# Nanobody mutations at the sheet face of a DUF3168 protein

The nanobody in this study covered a face of β-strands, with its bordering loops and the edge of a helix, on a DUF3168 domain-containing protein from Thermoactinomycetaceae. This surface mixed hydrophobic and polar side chains, with charged residues around its rim. The binder met it through CDR2, CDR3 and part of the framework.

Target sequence: MINLKPQIKQALERNQELVSLLGGNRIYQLTAPNKTEFPRITYFELVNRDAGFADDQSISSHIMFQISIWSDEAKHLSLLGNQIDLSMKSLGFSRIFSTDFYEEDTQIFHRPMRYRKLEVL

Starting nanobody: EVQLVESGGGLVQPGGSLRLSCAASGRSFSRYNVAWFRQAPGQEREFVAGITRDEVFVLYADSVRGRFTNSRDNSKNTLYLQMNSLRAEDTAVYYCAASGSRILDPLLDADKIDYWGQGTLVTVSS

Co-folded model of the target and the binder:
């Protein structure tokens, strides 16, 4: 099973515009240790399954990740989202889902973004 | 309005296996994304594994991926966690959790979970 988490973490951290917009390296796998830190992003794997076969052996994998933006400012959703798109496109991912939420109680903006790649093994 | 009851915890040697169960009553699991969390002494609850209500996504923390298998049986309204190759650091109280949210992120966040079980202790010790 191929593991793309290191490449995703590296691509996001090396995007200097993304890190500048975040105010630091606020990029966390799964959940963040400080949930009052804004802006921040999280990422996690949704799907990693065999997709193509030759002679009953897997020759490719369907891989899907979610990257979520958390911010107390609405402008961060588009600004960070655009930079995340650039980094994920550079890794061969395509965005297949995105939507915006606003938590009125806490005044937090949230954008889950889902990315898919077919990885040839 | 859903009650969750965990079972299957116990003492096991390193490298051993256990299977945890979580039975739901009151309302069907089919309404909820469900997950296992665990809490070691002095630590906060951490996400272990999750499965969406439609079973399309099964998620794992990196620390357990490849060793634990999360599954559900809709006919029994039961969530299972098969734990293999257990290690000392797996020692914790394991909790079943349910989220009614339409989005996935709340399943990963202990502060956003709607319903909790009371927990079952797993001890991995030689």
């Amino acid at each position: 099973m191929i593991n793309l988490k290191p490449q995703i973490k590296q691509a996001l951290e090396r995007n200097q515009e993304l890190v500048s917009l975040l105010g630091g390296n606020r990029i966390y796998q799964l959940t963040a240790p400080n949930k009052t830190e804004f802006p921040r992003i999280t990422y996690f794997e949704l799907v990693n399954r065999d997709a193509g076969f030759a002679d009953d052996q897997s020759i490719s994998s369907h891989i899907m990740f979610q990257i979520s933006i958390w911010s107390d400012e609405a402008k961060h959703l588009s600004l960070l989202g655009n930079q995340i798109d650039l980094s994920m496109k550079s890794l061969g991912f395509s965005r297949i889902f995105s939507t915006d939420f606003y938590e009125e109680d806490t005044q937090i903006f949230h954008r889950p973004m889902r990315y898919r790649k077919l990885e040839v093994l | 309005e859903v009650q969750l009851v965990e079972s299957g915890g116990g003492l096991v040697q390193p490298g051993g296996s256990l299977r945890l169960s979580c039975a739901a009553s009151g309302r069907s699991f089919s309404r909820y994304n469900v997950a296992w969390f665990r809490q070691a002494p002095g630590q906060e609850r951490e996400f272990v594994a999750g499965i969406t209500r439609d079973e399309v996504f099964v998620l794992y923390a990196d620390s357990v991926r490849g060793r634990f298998t999360n599954s559900r049986d809709n006919s029994k309204n039961t969530l299972y966690l098969q734990m293999n190759s257990l290690r000392a650091e797996d020692t914790a109280v394991y909790y079943c959790a349910a989220s009614g949210s339409r989005i996935l992120d709340p399943l990963l966040d202990a502060d956003k979970i709607d319903y909790w079980g009371q927990g079952t202790l797993v001890t991995v010790s030689s």

Residues are numbered sequentially along each chain, not by an antibody scheme. All structures and binding outcomes were computational predictions, and none was measured. Each trial introduced one mutation into the best design so far and was compared with that design.

## CDR1 and CDR2

Trial 1 changed V to L at position 34 in CDR1, where the valine had no steady contact with the target. The modelled interface improved, and the mutation was carried forward. Leucine made no steady contact either, so the contacts did not explain the gain, although better packing within the nanobody may have contributed.

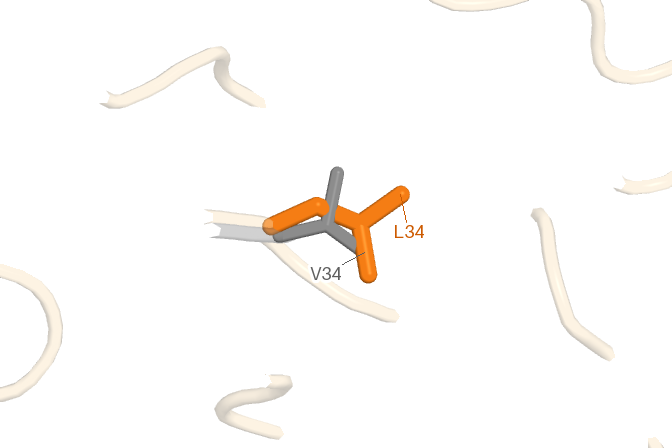
V to L at binder position 34, with the old side chain in gray and the new in orange; target residues, blue in these close-ups, are too distant to appear here. Here and below, any dashes link polar atoms that lie close in one sampled model; some don't hold up in repeat predictions, and the text doesn't count them.

In trial 2, the mutation was F to Y at position 57 in CDR2, whose ring rested against the target's L46, V47, M64 and R114. The modelled interface deteriorated. Tyrosine kept all these neighbours, and binder L59 gained a contact with target L46. The added hydroxyl formed no hydrogen bond to the target, so it may have been costly to place against a largely nonpolar patch.

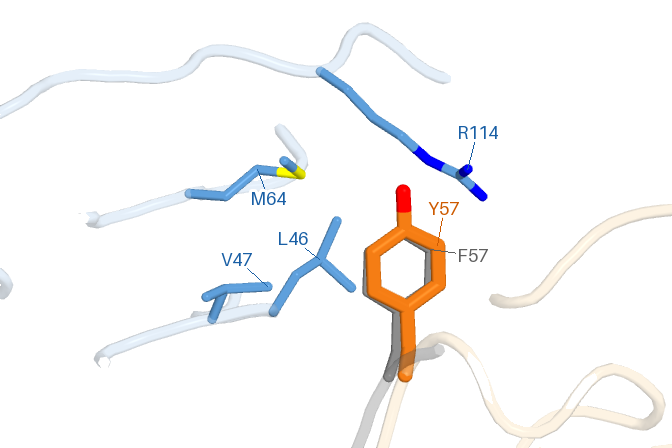
F to Y at binder position 57, with target L46, V47, M64 and R114.

## The central strands and neighbouring hydrophobic patches

Trial 3 substituted D with L at position 105 in CDR3. The aspartate hydrogen-bonded to the target's Q66, S68 and H110 and lay against F44, W70 and H110. A sharp deterioration of the modelled interface followed, and no binding pose could be predicted with confidence. Leucine resembles aspartate in shape but cannot accept hydrogen bonds, which probably left this polar cluster unsatisfied.

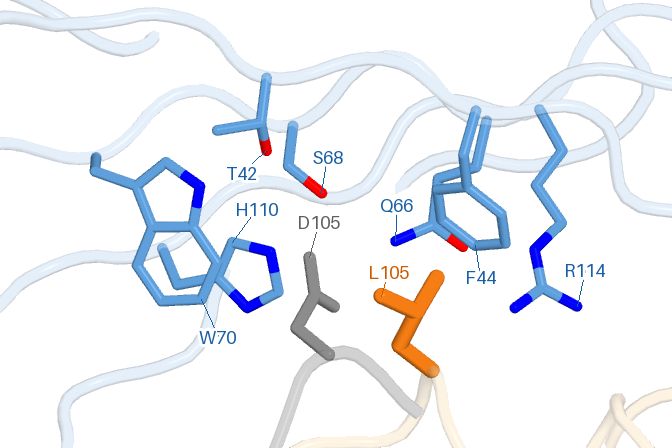
D to L at binder position 105, among target residues including Q66, S68, W70 and H110.

Trial 4 changed L to H at position 108, a CDR3 residue in contact with the target's F44. The modelled interface deteriorated greatly, leaving the placement of the nanobody uncertain. The polar imidazole was presumably a poor substitute for a hydrocarbon side chain against this exposed phenyl ring.

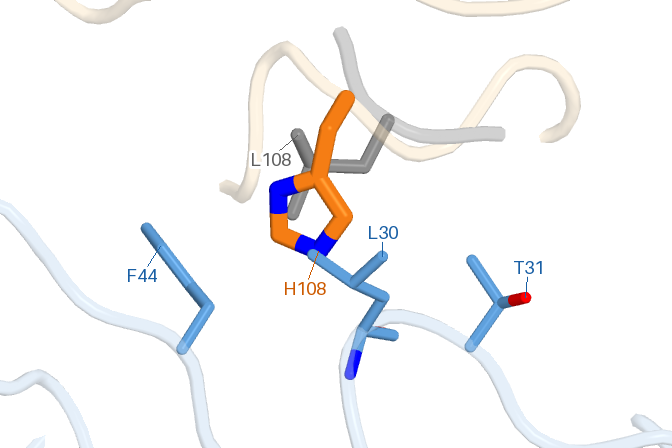
L to H at binder position 108, with target L30, T31 and F44.

For trial 5, F became I at position 57, removing the ring that spanned target L46, V47, M64 and R114. The modelled interface was much poorer, and the prediction gave no reliable pose. Hydrophobicity alone thus seemed insufficient: the shorter, β-branched isoleucine probably could not cover the patch as a flat ring did.

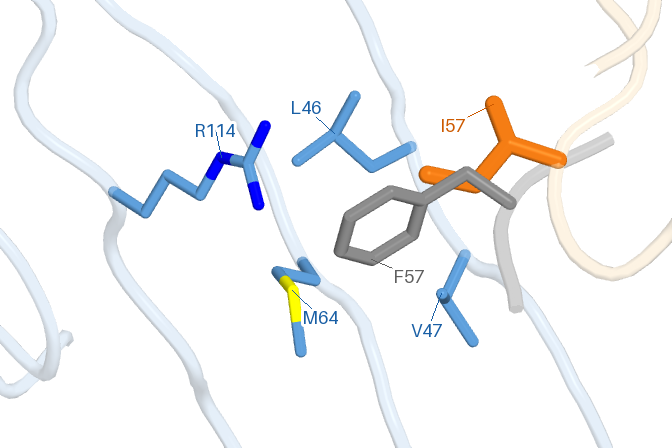
F to I at binder position 57, beside target L46, V47, M64 and R114.

## CDR3 between the target's K35 and H110

Trial 6 changed D to N at position 109, where the CDR3 aspartate lay against the target's loop residue K35 and formed a salt bridge with it. The modelled interface deteriorated severely, and no dependable binding arrangement emerged. Because asparagine is nearly the same size and still polar, the missing negative charge was the likeliest cause.

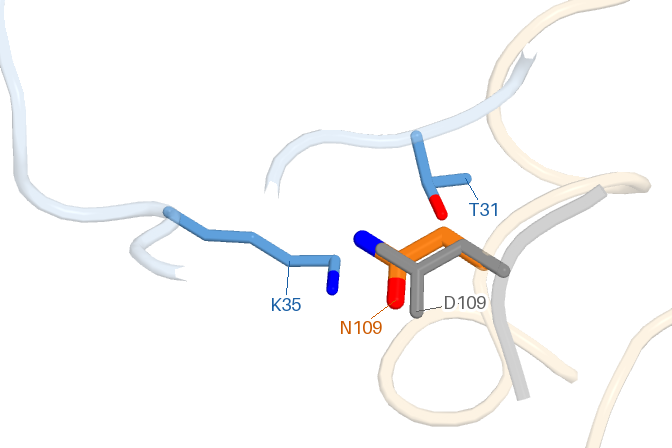
D to N at binder position 109, with target T31 and K35.

The same partner of target K35 was replaced in trial 7, with D to Y at position 109. Here too the modelled interface deteriorated by a large margin, and the pose was uncertain. A ring can lie along a lysine side chain, but that apparently could not replace the salt bridge. Both neutral substitutions pointed to a need for charge.

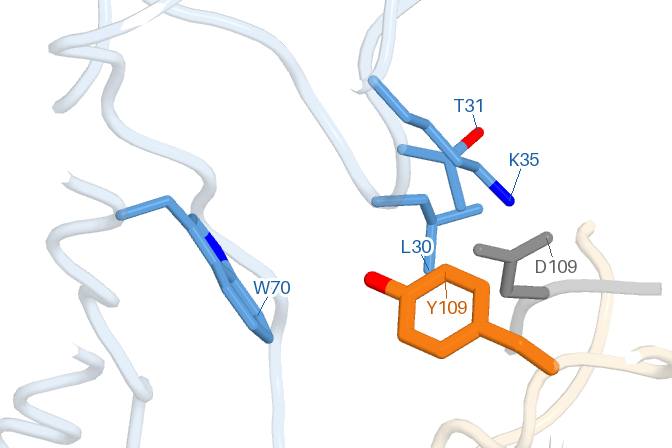
D to Y at binder position 109, with target L30, T31, K35 and W70.

Trial 8 introduced D to V at position 105, in place of the carboxylate bonded to target Q66, S68 and H110. The result was a far weaker modelled interface with no trustworthy pose. The smaller valine fared no better than leucine, suggesting that lost polar interactions mattered more than bulk.

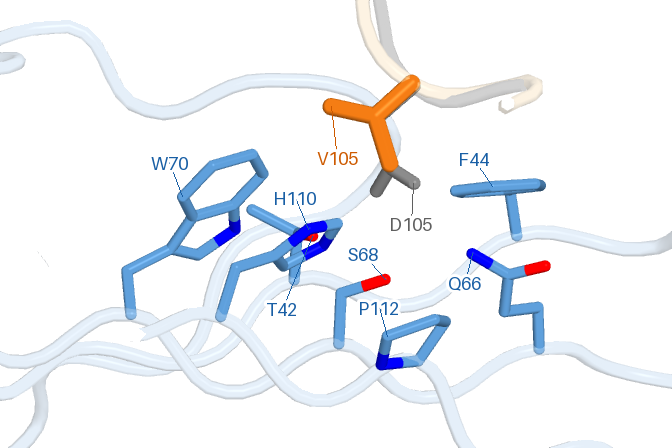
D to V at binder position 105, laid onto the earlier design's pose, with target residues including Q66, S68, W70 and H110.

In trial 9, D was changed to Y at position 111, a CDR3 residue that only grazed the target's K35. The modelled interface deteriorated. The nanobody shifted, with the tyrosine now against target H110. Binder I103 gained contacts with target F97 and P112, and the backbone of binder L104 hydrogen-bonded to target R114. However, binder F57, D62 and R65 lost their packing against target R114, K5 and M1, respectively. The new CDR3 contacts apparently did not make up for those lost by CDR2 and the framework.

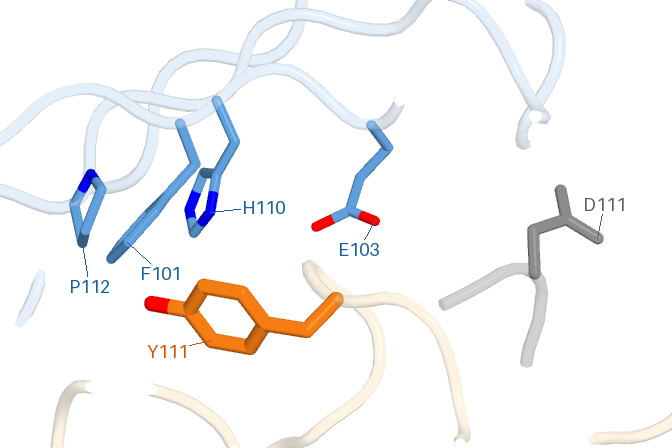
D to Y at binder position 111, with the old binder laid onto the new pose and target F101, E103, H110 and P112 drawn.

## The target's F44 and L46

Trial 10 changed L to K at position 108, the leucine resting on target F44. The modelled interface deteriorated markedly, and the nanobody could not be placed confidently. As with histidine, a polar group probably suited this nonpolar site poorly, and here it also carried a full positive charge.

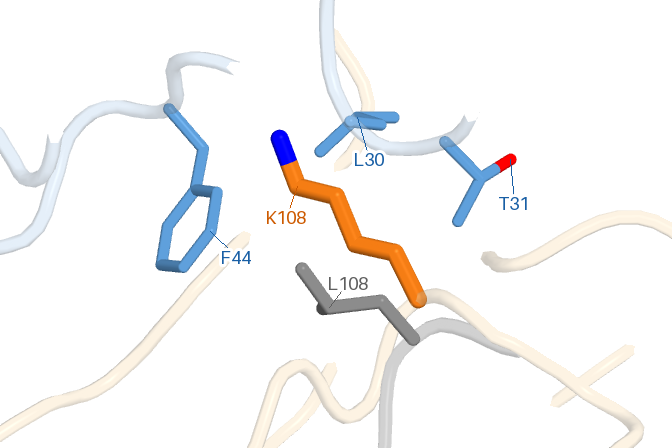
L to K at binder position 108, laid onto the earlier design's pose, with target L30, T31 and F44.

Trial 11 tested F to V at position 57, again replacing the ring on target L46, V47, M64 and R114. Much of the modelled interface's quality was lost, and no clear pose was found. Valine has even less reach than isoleucine. Together, the substitutions here suggested a preference for a broad aromatic ring without a polar tip.

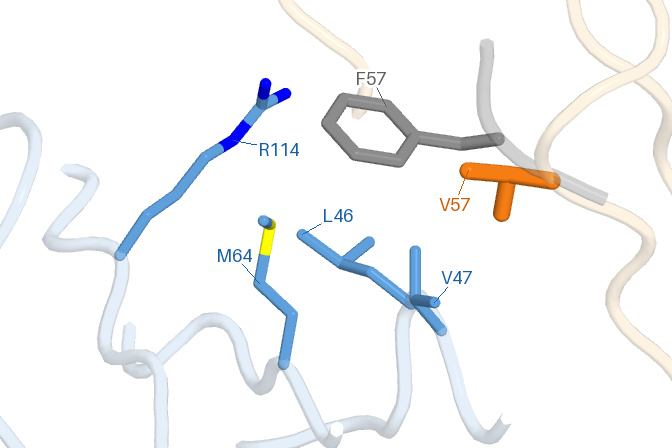
F to V at binder position 57, with target L46, V47, M64 and R114.

In trial 12, the mutation was L to F at position 108, exchanging the aliphatic partner of target F44 for an aromatic one. The modelled interface was essentially unchanged, and the leucine was retained. Phenylalanine touched both F44 and L30 of the target, and binder L59 reached target L46, but binder D105 lost its hydrogen bond and packing with target H110. These changes may have cancelled out. Unlike histidine and lysine, a second large nonpolar residue was tolerated.

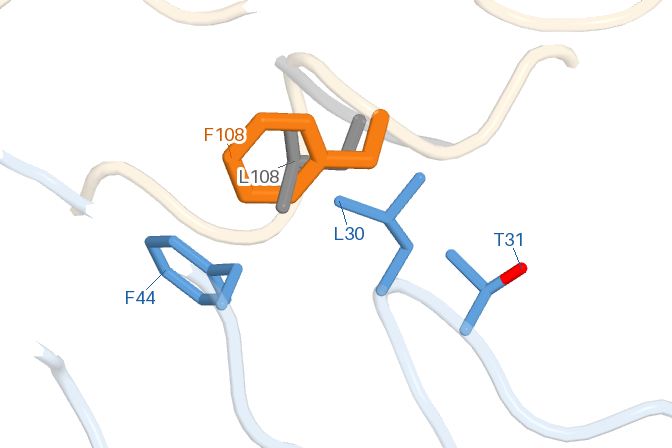
L to F at binder position 108, beside target L30, T31 and F44.

## CDR3 positions 105 and 106

Trial 13 changed P to H at position 106, where the proline made no steady contact with the target. The modelled interface improved greatly, and this variant became the best design so far. Histidine hydrogen-bonded to the target's strand residue E103. Binder I103 also came against that glutamate, while binder L59 and L108 gained contacts with target L46 and L30, respectively; binder D105 no longer touched target F44. Supplying a donor to the carboxylate probably helped, and removing the proline may also have let the loop settle more closely.

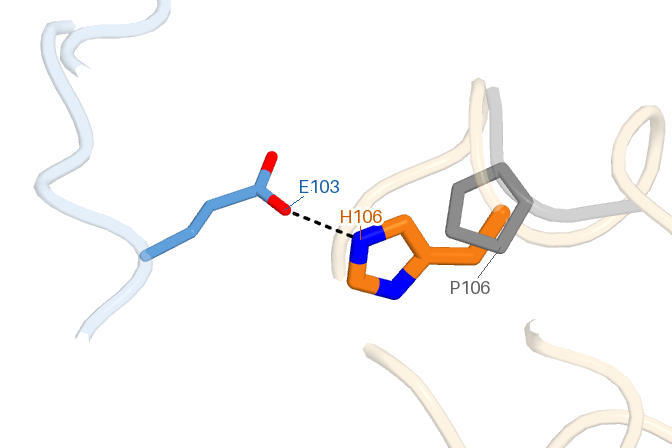
P to H at binder position 106, with target E103.

With H106 in place, trial 14 changed D to T at position 105. The aspartate still hydrogen-bonded to target Q66, S68 and H110 and lay against W70 and H110. The modelled interface deteriorated steeply, with no credible pose. A single neutral hydroxyl was probably unable to serve all the partners of the carboxylate.

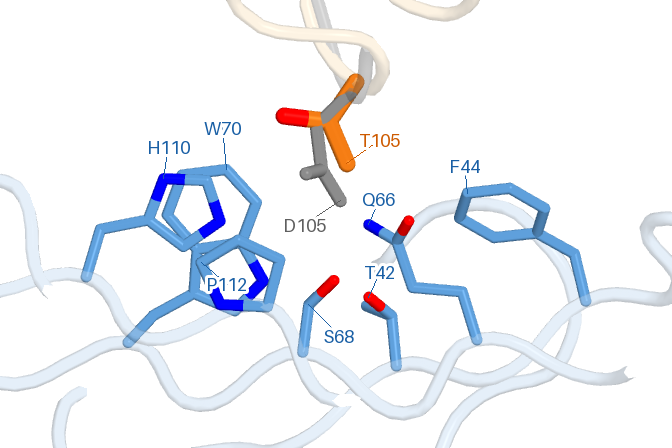
D to T at binder position 105, laid onto the earlier design's pose, with target residues including Q66, S68, W70 and H110.

Trial 15 changed D to S at position 105, within the same cluster of target Q66, S68, W70 and H110. The modelled interface again deteriorated greatly. Serine kept hydrogen bonds to Q66 and S68 and a contact with W70, but no longer engaged H110, and binder I103 lost its contact with target E103. Across the substitutions at this position, aspartate's charge and its two accepting oxygens appeared to be what the site needed.

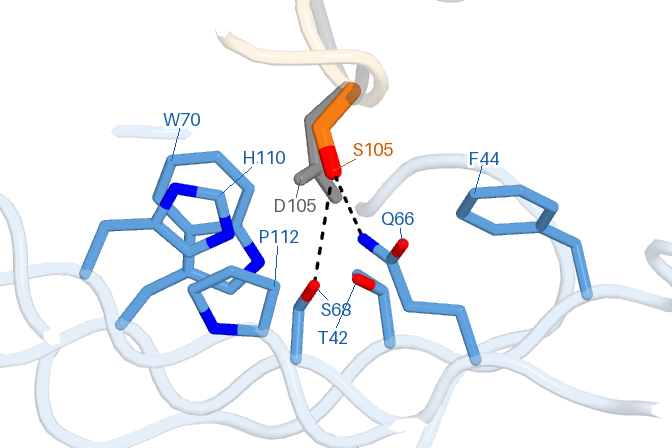
D to S at binder position 105, among target residues including Q66, S68, W70 and H110.

## The complex and the target's preferences

The best design overall came from trial 13 and combined V to L at position 34 with P to H at position 106. Its interface was predicted with confidence and was much improved over that of the starting nanobody.

Final nanobody: EVQLVESGGGLVQPGGSLRLSCAASGRSFSRYNLAWFRQAPGQEREFVAGITRDEVFVLYADSVRGRFTNSRDNSKNTLYLQMNSLRAEDTAVYYCAASGSRILDHLLDADKIDYWGQGTLVTVSS

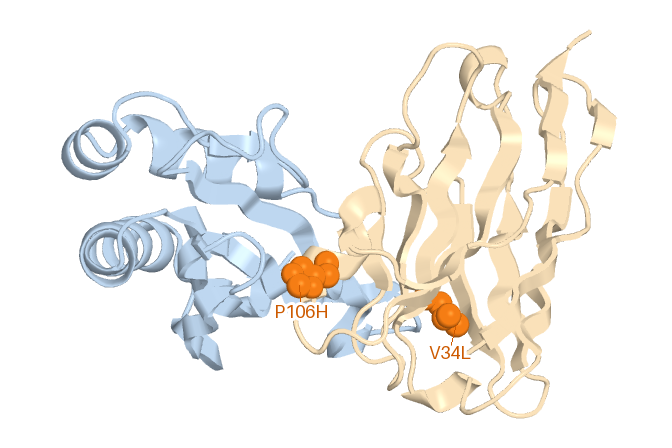
The whole final complex, with the target in pale blue, the binder in pale orange and the side chains that differ from the start as orange spheres.

Several contacts in this model were never tested by mutation. Binder F47 lay on target L30, L59 and L104 on target F44, and I103 on target F101. Salt bridges joined binder D62 to target K5, binder R65 to target E45, and binder K112 to the target's E103 and D105.

The predictions favored a binder with aspartate at 105 for the target's Q66, S68 and H110, a negative charge at 109 for target K35, and histidine at 106 as a hydrogen-bond partner for target E103. For the hydrophobic patches, they favored phenylalanine at 57 over target L46 and V47, and leucine or phenylalanine at 108 against target F44. Leucine was preferred to valine at 34, and aspartate, which also paired with target K35 in the final model, to tyrosine at 111. They disfavored neutral residues at 105 and 109, polar or positive side chains at 108, and either a hydroxylated ring or a smaller branched residue at 57.